# Reading a minibinder interface, swap by swap

The target is a carboxyltransferase domain-containing protein from Novosphingopyxis, possibly a single domain of it: MSSFFTADDWVSAPMPDRSRRHAATEHLLRADDWEEVVPGLDSLSVRFDPERTDPATARALFSRQLDRSDARAAAAAREQVIAVCYDAQFAPDAGIVADRLGIPVDDLPFWHAAQAWTVDIIGFQPGFAYCRAEGDIPDIDRLSEPRQSVPAGSIGLLGGLCGLYPFEGPGGWPLIGRTPMALFDASRDQPALLSAGTSVRFEAIDRAQFDEMASR

The starting design is a 93-residue minibinder: GITIDVEVDGDTATVYIDVDDDSYVLVVKDINDDFGQASAKQLVRDSDNDIVLVHVQVFNNDDGTYTATVFLITETDVERESVRFDDDGNIIP

Predicted starting complex, target first:
């Protein structure tokens, strides 16, 4: 609370956690109370109109909105199970990924499912989750020739992150599997299946299970 | 339908979207970052087309071109359209 900084028509707060900073930025933009909302490297800043409010009032509002954003993130921080089929047709880059990880390709599904994943941010496609593991993961390079059409439900690894594609489209992440689950559905109360802060547990399914779930 | 135009200024793509009588402008920053994938979105309050969210992704194809995909999200559906463009904002078939 007392770590807030005001200078001229700005209010700033330390916010080194990227996931929290992204969620707060989205929340503040939606609230539409600020002239500008600027995420920094380890801070979040807002600009107020000094003809409409004063620094103390602006700081109080900013603090309340950050508290509200934190409460929403905490409510979203629950475990989501994601079914994944790792069959070769869904995992064209499994070999490259396994080589970079230093493991046999047949171990990749067990390795992937064993990590404790958390959604860091949502971006790119509607509902596209960038998931970070608790442990260090080697950097995995972007494909040298990105694909023009990555199937909906595809799961990739890039730069120590795991990404999940809600929609078919172009993509540069090495692909290791595919989920039959709808990662985005406009008709749901919460259209994106995943949200920042959600814990993700991947569970391997075979192709028959994938086909059954995809046909529902 | 959806009509898309793009202007490029360095690492920023400004995406102009026309949907019937509605127009949207979204600024997508960092289109050349390490992930090659950037986005911007805008909540819509007063749409004639029931749109509640406009979401633009920009994908770097790593060949001097990009793909912009516009997602028009309603309470029940997602509509989308894509264009490919170059470093100068010229649309490519």
């Amino acid at each position: 609370m007392s770590s807030f900084f005001t200078a001229d028509d700005w209010v700033s707060a330390p916010m080194p956690d990227r996931s929290r900073r992204h969620a707060a930025t989205e929340h503040l933009l939606r609230a539409d109370d600020w002239e500008e909302v600027v995420p920094g490297l380890d801070s979040l800043s807002v600009r107020f109109d000094p003809e409409r409010t004063d620094p103390a009032t602006a700081r109080a509002l900013f603090s309340r909105q950050l508290d509200r954003s934190d409460a929403r993130a905490a409510a979203a921080a629950r475990e989501q199970v994601i079914a994944v089929c790792y069959d070769a047709q869904f995992a064209p880059d499994a070999g490259i990924v396994a080589d970079r990880l230093g493991i046999p390709v047949d171990d990749l599904p067990f390795w992937h499912a064993a990590q404790a994943w958390t959604v860091d941010i949502i971006g790119f496609q509607p509902g596209f989750a960038y998931c970070r593991a608790e442990g260090d993961i080697p950097d995995i390079d972007r494909l040298s020739e990105p694909r023009q059409s990555v199937p909906a439900g595809s799961i990739g690894l890039l730069g120590g992150l795991c990404g999940l594609y809600p929609f078919e489209g172009p993509g540069g992440w090495p692909l290791i599997g595919r989920t039959p689950m709808a990662l985005f559905d406009a008709s749901r109360d919460q259209p994106a299946l995943l949200s920042a802060g959600t814990s993700v547990r991947f569970e391997a399914i075979d192709r028959a299970q994938f086909d059954e779930m995809a046909s529902r | 339908g959806i009509t898309i135009d793009v202007e490029v200024d360095g690492d920023t793509a400004t995406v102009y979207i026309d949907v019937d009588d509605d127009s949207y402008v979204l600024v997508v920053k960092d289109i050349n970052d390490d992930f090659g994938q950037a986005s911007a979105k805008q909540l819509v309050r007063d749409s004639d087309n029931d749109i509640v969210l406009v979401h633009v992704q920009v994908f770097n194809n790593d060949d001097g071109t990009y793909t912009a995909t516009v997602f028009l999200i309603t309470e029940t559906d997602v509509e989308r359209e894509s264009v490919r463009f170059d470093d100068d904002g010229n649309i490519i078939p």

The site is mostly loops, presenting the target's hydrophobic F124, P126, F167, P170, W173 and F184 alongside charged R142. Target strands contribute Y130, L158 and L161, and a helical stretch adds E26, L29 and R30. The binder meets this surface with strands 4 to 7 and nearby loops.

All structures and outcomes here are computed, so any change in binding is a prediction rather than a measurement. Each mutant is built on, and compared with, the best design so far, called the current lead. Swapped residues always belong to the binder.

## T76W and R80N

Q: What happens with T76W in a loop and R80N on strand 7?

A: The mutant scores far below the starting design, which remains the lead. T76 only grazes target A186 and S187, while R80 hydrogen-bonds to the backbone of target E168. The mutant's placement is too uncertain to read new contacts, and neither swap can be blamed alone.

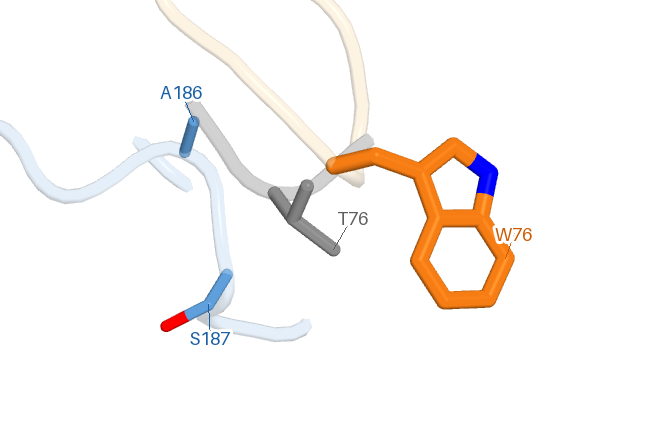
T76W near target A186 and S187, with the mutant laid onto the earlier pose (old side chain gray, new orange, target blue). In every panel, a dashed line is a polar contact in that particular model; only those that persist from model to model count as bonds in the text.

## D62N and E75K

Q: How do the loop swaps D62N and E75K fare?

A: Together they score above the start, and both are carried forward. D62's salt bridge with target R142 gives way to a hydrogen bond from N62 to the target's S144 backbone, with packing on P146 preserved. Position 75 stays marginal to the site. Binder G36 gains a backbone bond to target R142 and L43 reaches target L29, while T67 leaves target P170. The neutral amide may suit this loop, but the credit cannot be divided.

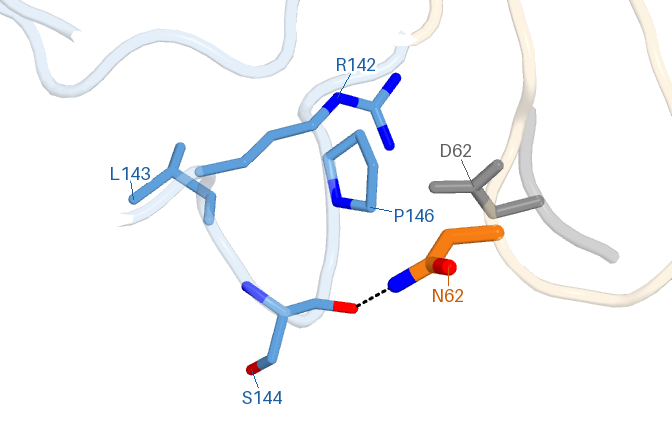
D62N with target R142, L143, S144 and P146.

## Q57A

Q: What comes of Q57A on strand 5?

A: It scores above the current lead and joins the two earlier swaps. Alanine touches target F124, as glutamine does. Binder T67 regains target P170, and F71 picks up target Q125. Plausibly, a methyl group lets the strands settle against the aromatic ring without burying a polar amide.

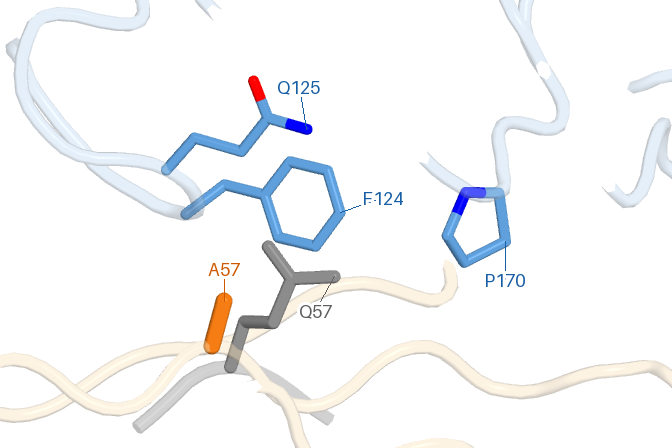
Q57A with target F124, Q125 and P170.

## A38L and I73Q

Q: Where do A38L on strand 4 and I73Q on strand 6 land?

A: The pair scores below the current lead. Position 38 only brushes target F124 either way. I73 rests on target P126 and F184, whereas Q73 keeps only F184. A polar amide may suit that hydrophobic patch poorly, though the leucine could also be responsible.

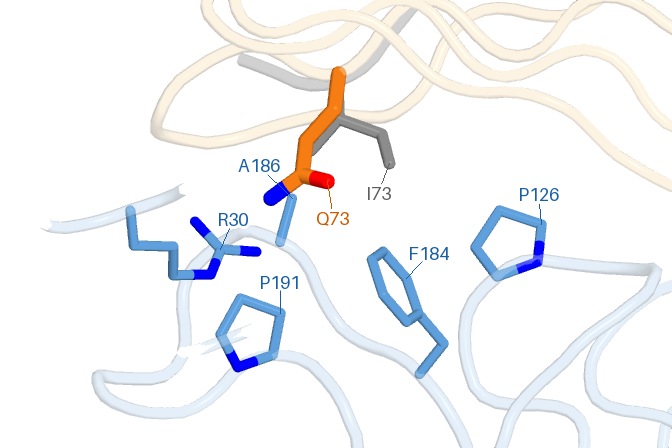
I73Q with target residues including P126, F184 and A186.

## D34A

Q: Does the loop swap D34A matter?

A: The mutant scores level with the current lead, which stays. Aspartate and alanine alike make only glancing contact with target R142, so this negative charge appears to contribute little.

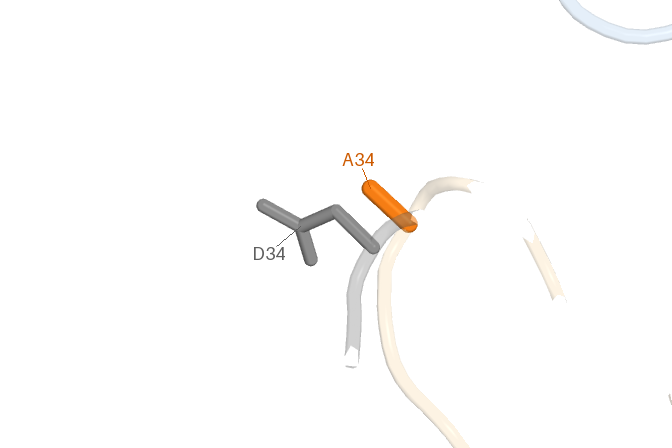
D34A, with no target residue close enough to be drawn.

## L43V

Q: What does L43V do on strand 4?

A: The score is essentially unchanged. Leucine lies against target L29, while the shorter valine finds no lasting partner. That helix contact seems dispensable.

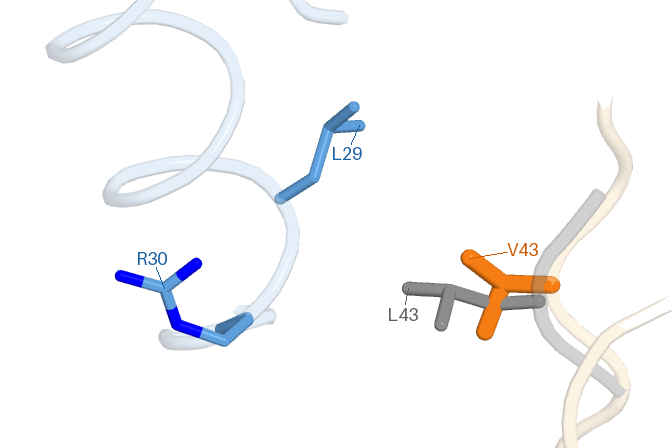
L43V with target L29 and R30.

## F35L and N60D

Q: How about F35L in a loop, with N60D on strand 5?

A: This mutant ties with the current lead and is set aside. L35 keeps phenylalanine's packing on target L158, L161 and W173, adding contact with Y130 and a backbone bond to W173. Both swapped positions retain their backbone bonds to target R142, though binder T67 leaves target P170. An aliphatic side chain can apparently serve this hydrophobic patch.

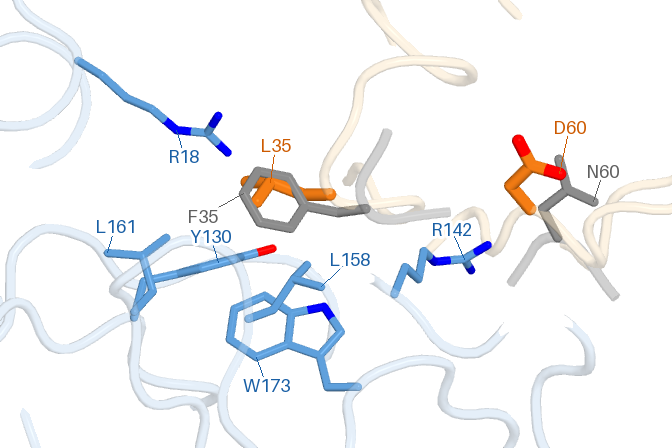
F35L and N60D with target residues including Y130, R142, L158, L161 and W173.

## L43I and F71L

Q: What follows from L43I on strand 4 and F71L on strand 6?

A: The mutant falls far below the current lead. I43 loses target L29. L71 keeps target P126 and F167 but gives up Q125. Farther off, binder Q37 loses target W173, and K41 loses its salt bridge to target E26. Since L43V sheds L29 harmlessly, suspicion falls on the missing aromatic ring, though F71L is not tested alone.

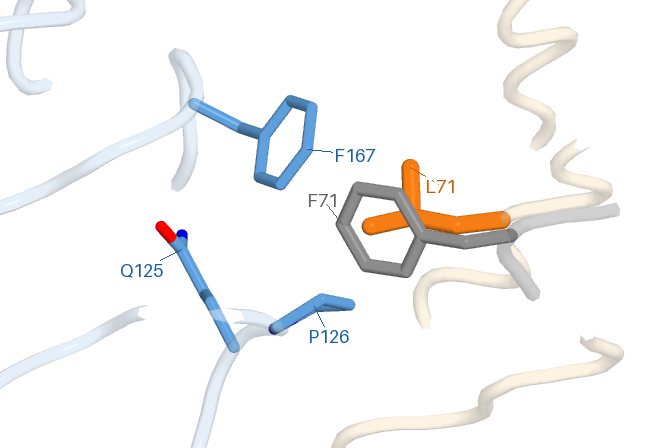
F71L with target Q125, P126 and F167.

## R80Y

Q: What is the effect of R80Y on strand 7?

A: It scores about even with the current lead. Arginine's hydrogen bond to the target's E168 backbone is replaced by tyrosine packing on target F167. The aromatic contact may compensate, or neither interaction may count for much.

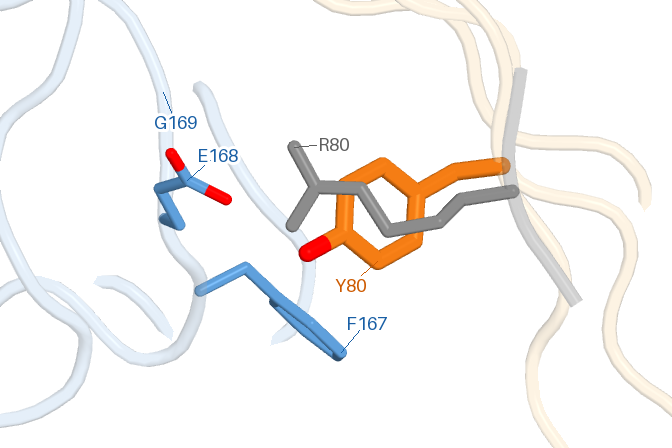
R80Y with target F167, E168 and G169.

## Q37M

Q: How does Q37M on strand 4 compare?

A: It neither gains nor loses appreciably. Glutamine touches target F124 and W173 and hydrogen-bonds to Y130 and W173. Methionine gives up those bonds but nestles among target F124, F128, Y130 and W173. Binder R80 gains a salt bridge to target E168, while F35 loses target W173. Hydrophobic packing seems a fair trade in this aromatic cluster.

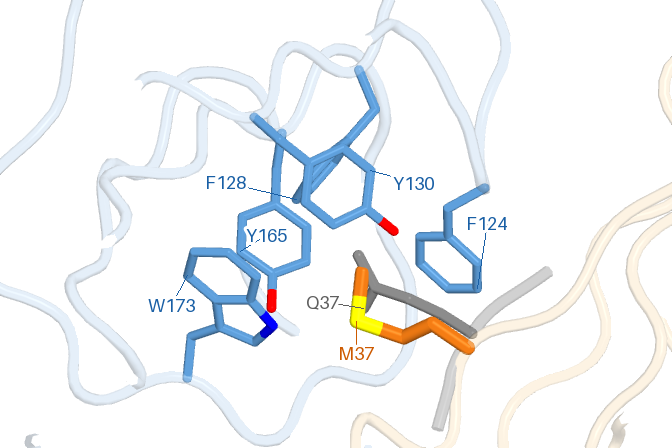
Q37M with target F124, F128, Y130, Y165 and W173.

## H55N

Q: And H55N on strand 5?

A: The mutant matches the current lead without displacing it. Asparagine reproduces histidine's hydrogen bond to the target's F124 backbone and its packing on P126. Both side chains can donate a hydrogen bond, which probably explains the equivalence.

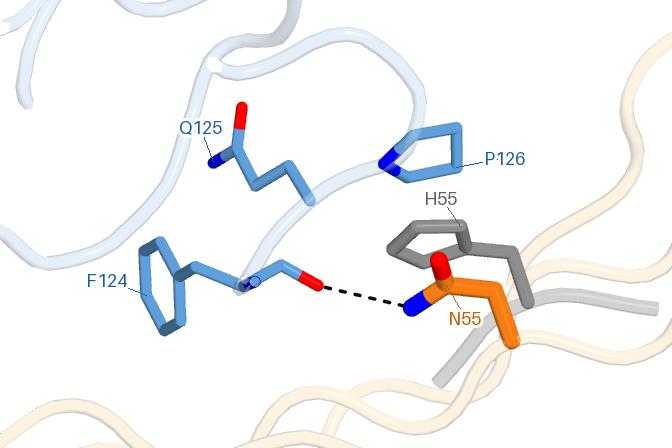
H55N with target F124, Q125 and P126.

## N60E

Q: What does N60E bring to strand 5?

A: It scores far below the current lead. N60's backbone bond to target R142 disappears, and glutamate hardly reaches that arginine. Binder F35's backbone bond moves from target R142 to Y130, and Q37 loses target F124 and its bond to Y130, while A38 gains F124. This rearrangement may be the cost. Charge alone is an unlikely cause, since the N60D pair holds level.

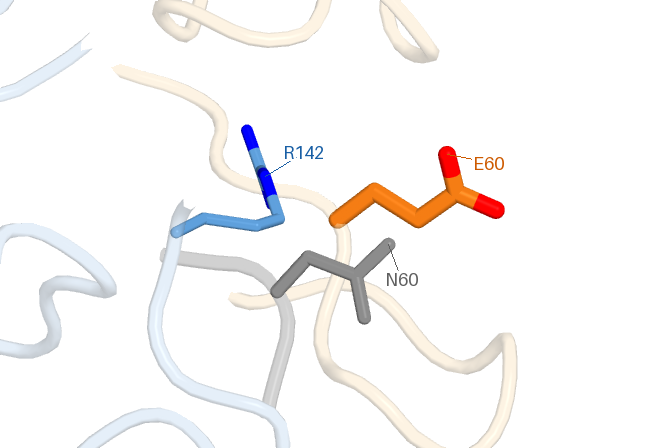
N60E with target R142.

## F59V and I73V

Q: What results from F59V on strand 5 and I73V on strand 6?

A: The pair scores on a par with the current lead. V59 keeps target F124 and P170 but releases R142, P146, G171 and G172. V73 keeps only target F184, as Q73 does, so losing P126 need not be costly. New hydrogen bonds, from binder F35 to target W173 and N62 to target L143, may offset the reduced packing.

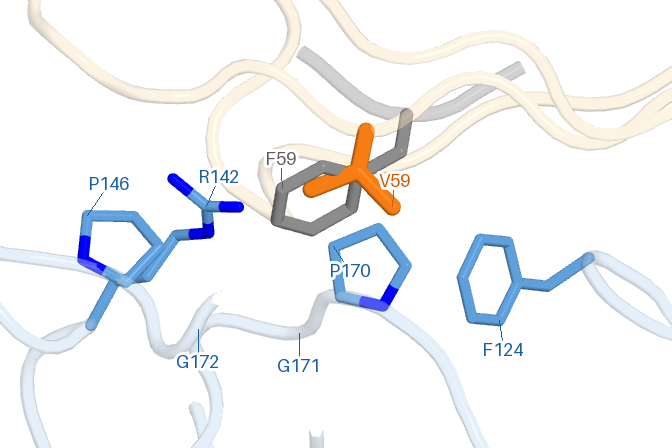
F59V with target F124, R142, P146, P170, G171 and G172.

## N60W

Q: How does strand 5 take N60W?

A: The score holds steady, and the lead is unchanged. Tryptophan preserves the backbone bond to target R142, and binder N62 gains a bond to the target's L143 backbone. Across the swaps at 60, the outcome tracks the R142 bond rather than size or charge. Why glutamate disrupts it is unclear.

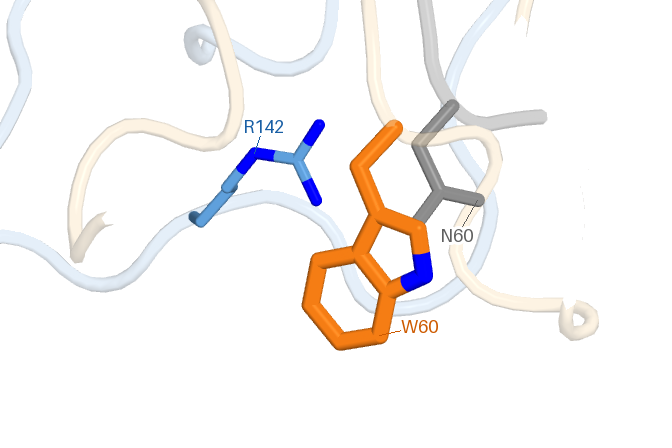
N60W with target R142.

## F35L and V78A

Q: What if the loop swap F35L comes with V78A on strand 7?

A: The mutant scores alongside the current lead. L35 makes backbone bonds to target R142 and W173, but of phenylalanine's packing partners it retains only L158. A78 keeps target F167 and drops F184, and binder T67 leaves target P170. Some hydrophobic bulk appears expendable at both swapped positions.

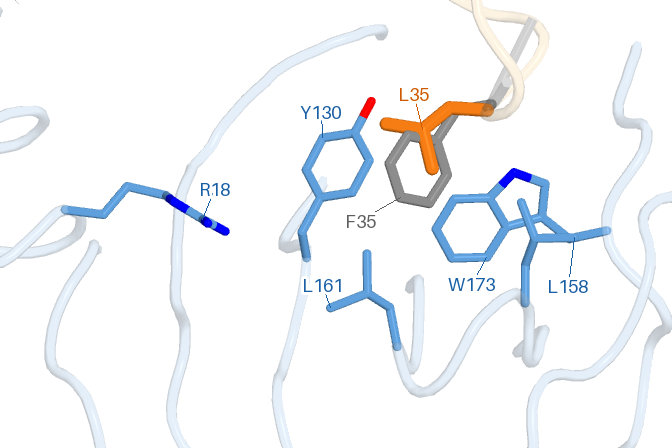
F35L with target R18, Y130, L158, L161 and W173.

## A38N and F59W

Q: How do A38N on strand 4 and F59W on strand 5 turn out?

A: They score far below the current lead. N38 merely skims target F124 and Y130, and W59 exchanges target P146 for W173. Binder D34 gains a salt bridge to target R142, and G36 bonds to target Y130. As with N60E, however, F35 loses its R142 bond, and Q37 loses F124 and its Y130 bond. Tryptophan may crowd the site, but both mutants that enlarge A38 also score lower, so the cause is unresolved.

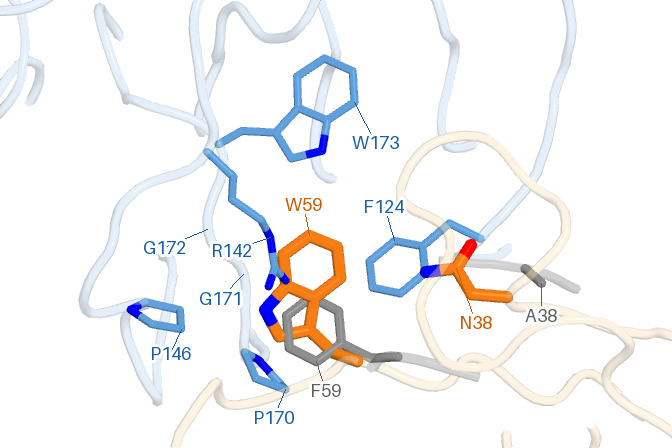
F59W and A38N with target residues including F124, R142, P170 and W173.

## L43I and F71D

Q: What about L43I on strand 4 with F71D on strand 6?

A: This mutant lands far below the current lead. I43 again lacks a stable contact, and D71 touches target P126 but loses Q125 and F167. Binder V78 loses target F184, while R80 moves onto target F167. A carboxylate probably suits this hydrophobic surface badly, although L43I accompanies both swaps at 71 and cannot be cleared.

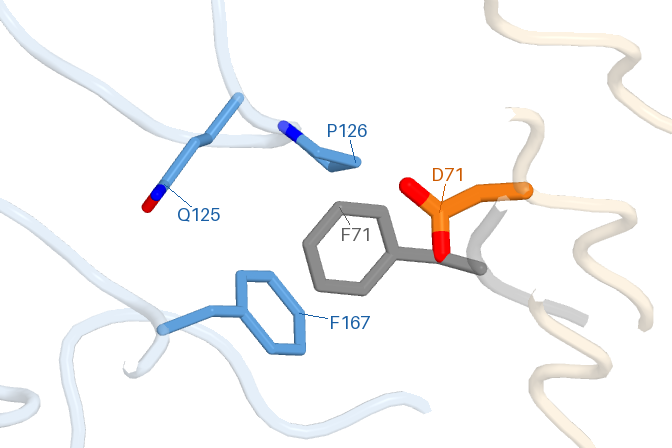
F71D with target Q125, P126 and F167.

## The final design

The best design overall carries Q57A, D62N and E75K, and scores above the start: GITIDVEVDGDTATVYIDVDDDSYVLVVKDINDDFGQASAKQLVRDSDNDIVLVHVAVFNNNDGTYTATVFLITKTDVERESVRFDDDGNIIP

In its confidently predicted interface, binder N62 hydrogen-bonds to target R142, and R45 forms a salt bridge with target D32.

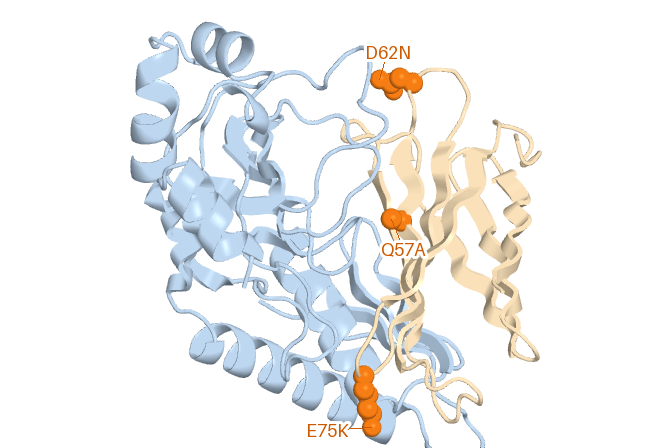
The final complex, target pale blue and binder pale orange, with side chains that differ from the start as orange spheres.

## What this target wants

The predictions favor a hydrophobic face around target F124, P126 and F167. On the binder, that means a small alanine at 57, the one swap that helps in isolation, and probably phenylalanine at 71. Phenylalanine or valine serves at 59, and isoleucine or valine at 73.

They also favor keeping the backbone bonds from binder 35 and 60 to target R142. Position 35 takes phenylalanine or leucine, 37 glutamine or methionine, and 55 a hydrogen-bond donor. N62 and K75 are favored as a pair, while D34A, L43V and R80Y make little difference.

The clearest swap to avoid is N60E. On evidence from paired swaps only, the predictions also disfavor replacing F71 alongside L43I, enlarging A38 alongside I73Q or F59W, and combining T76W with R80N.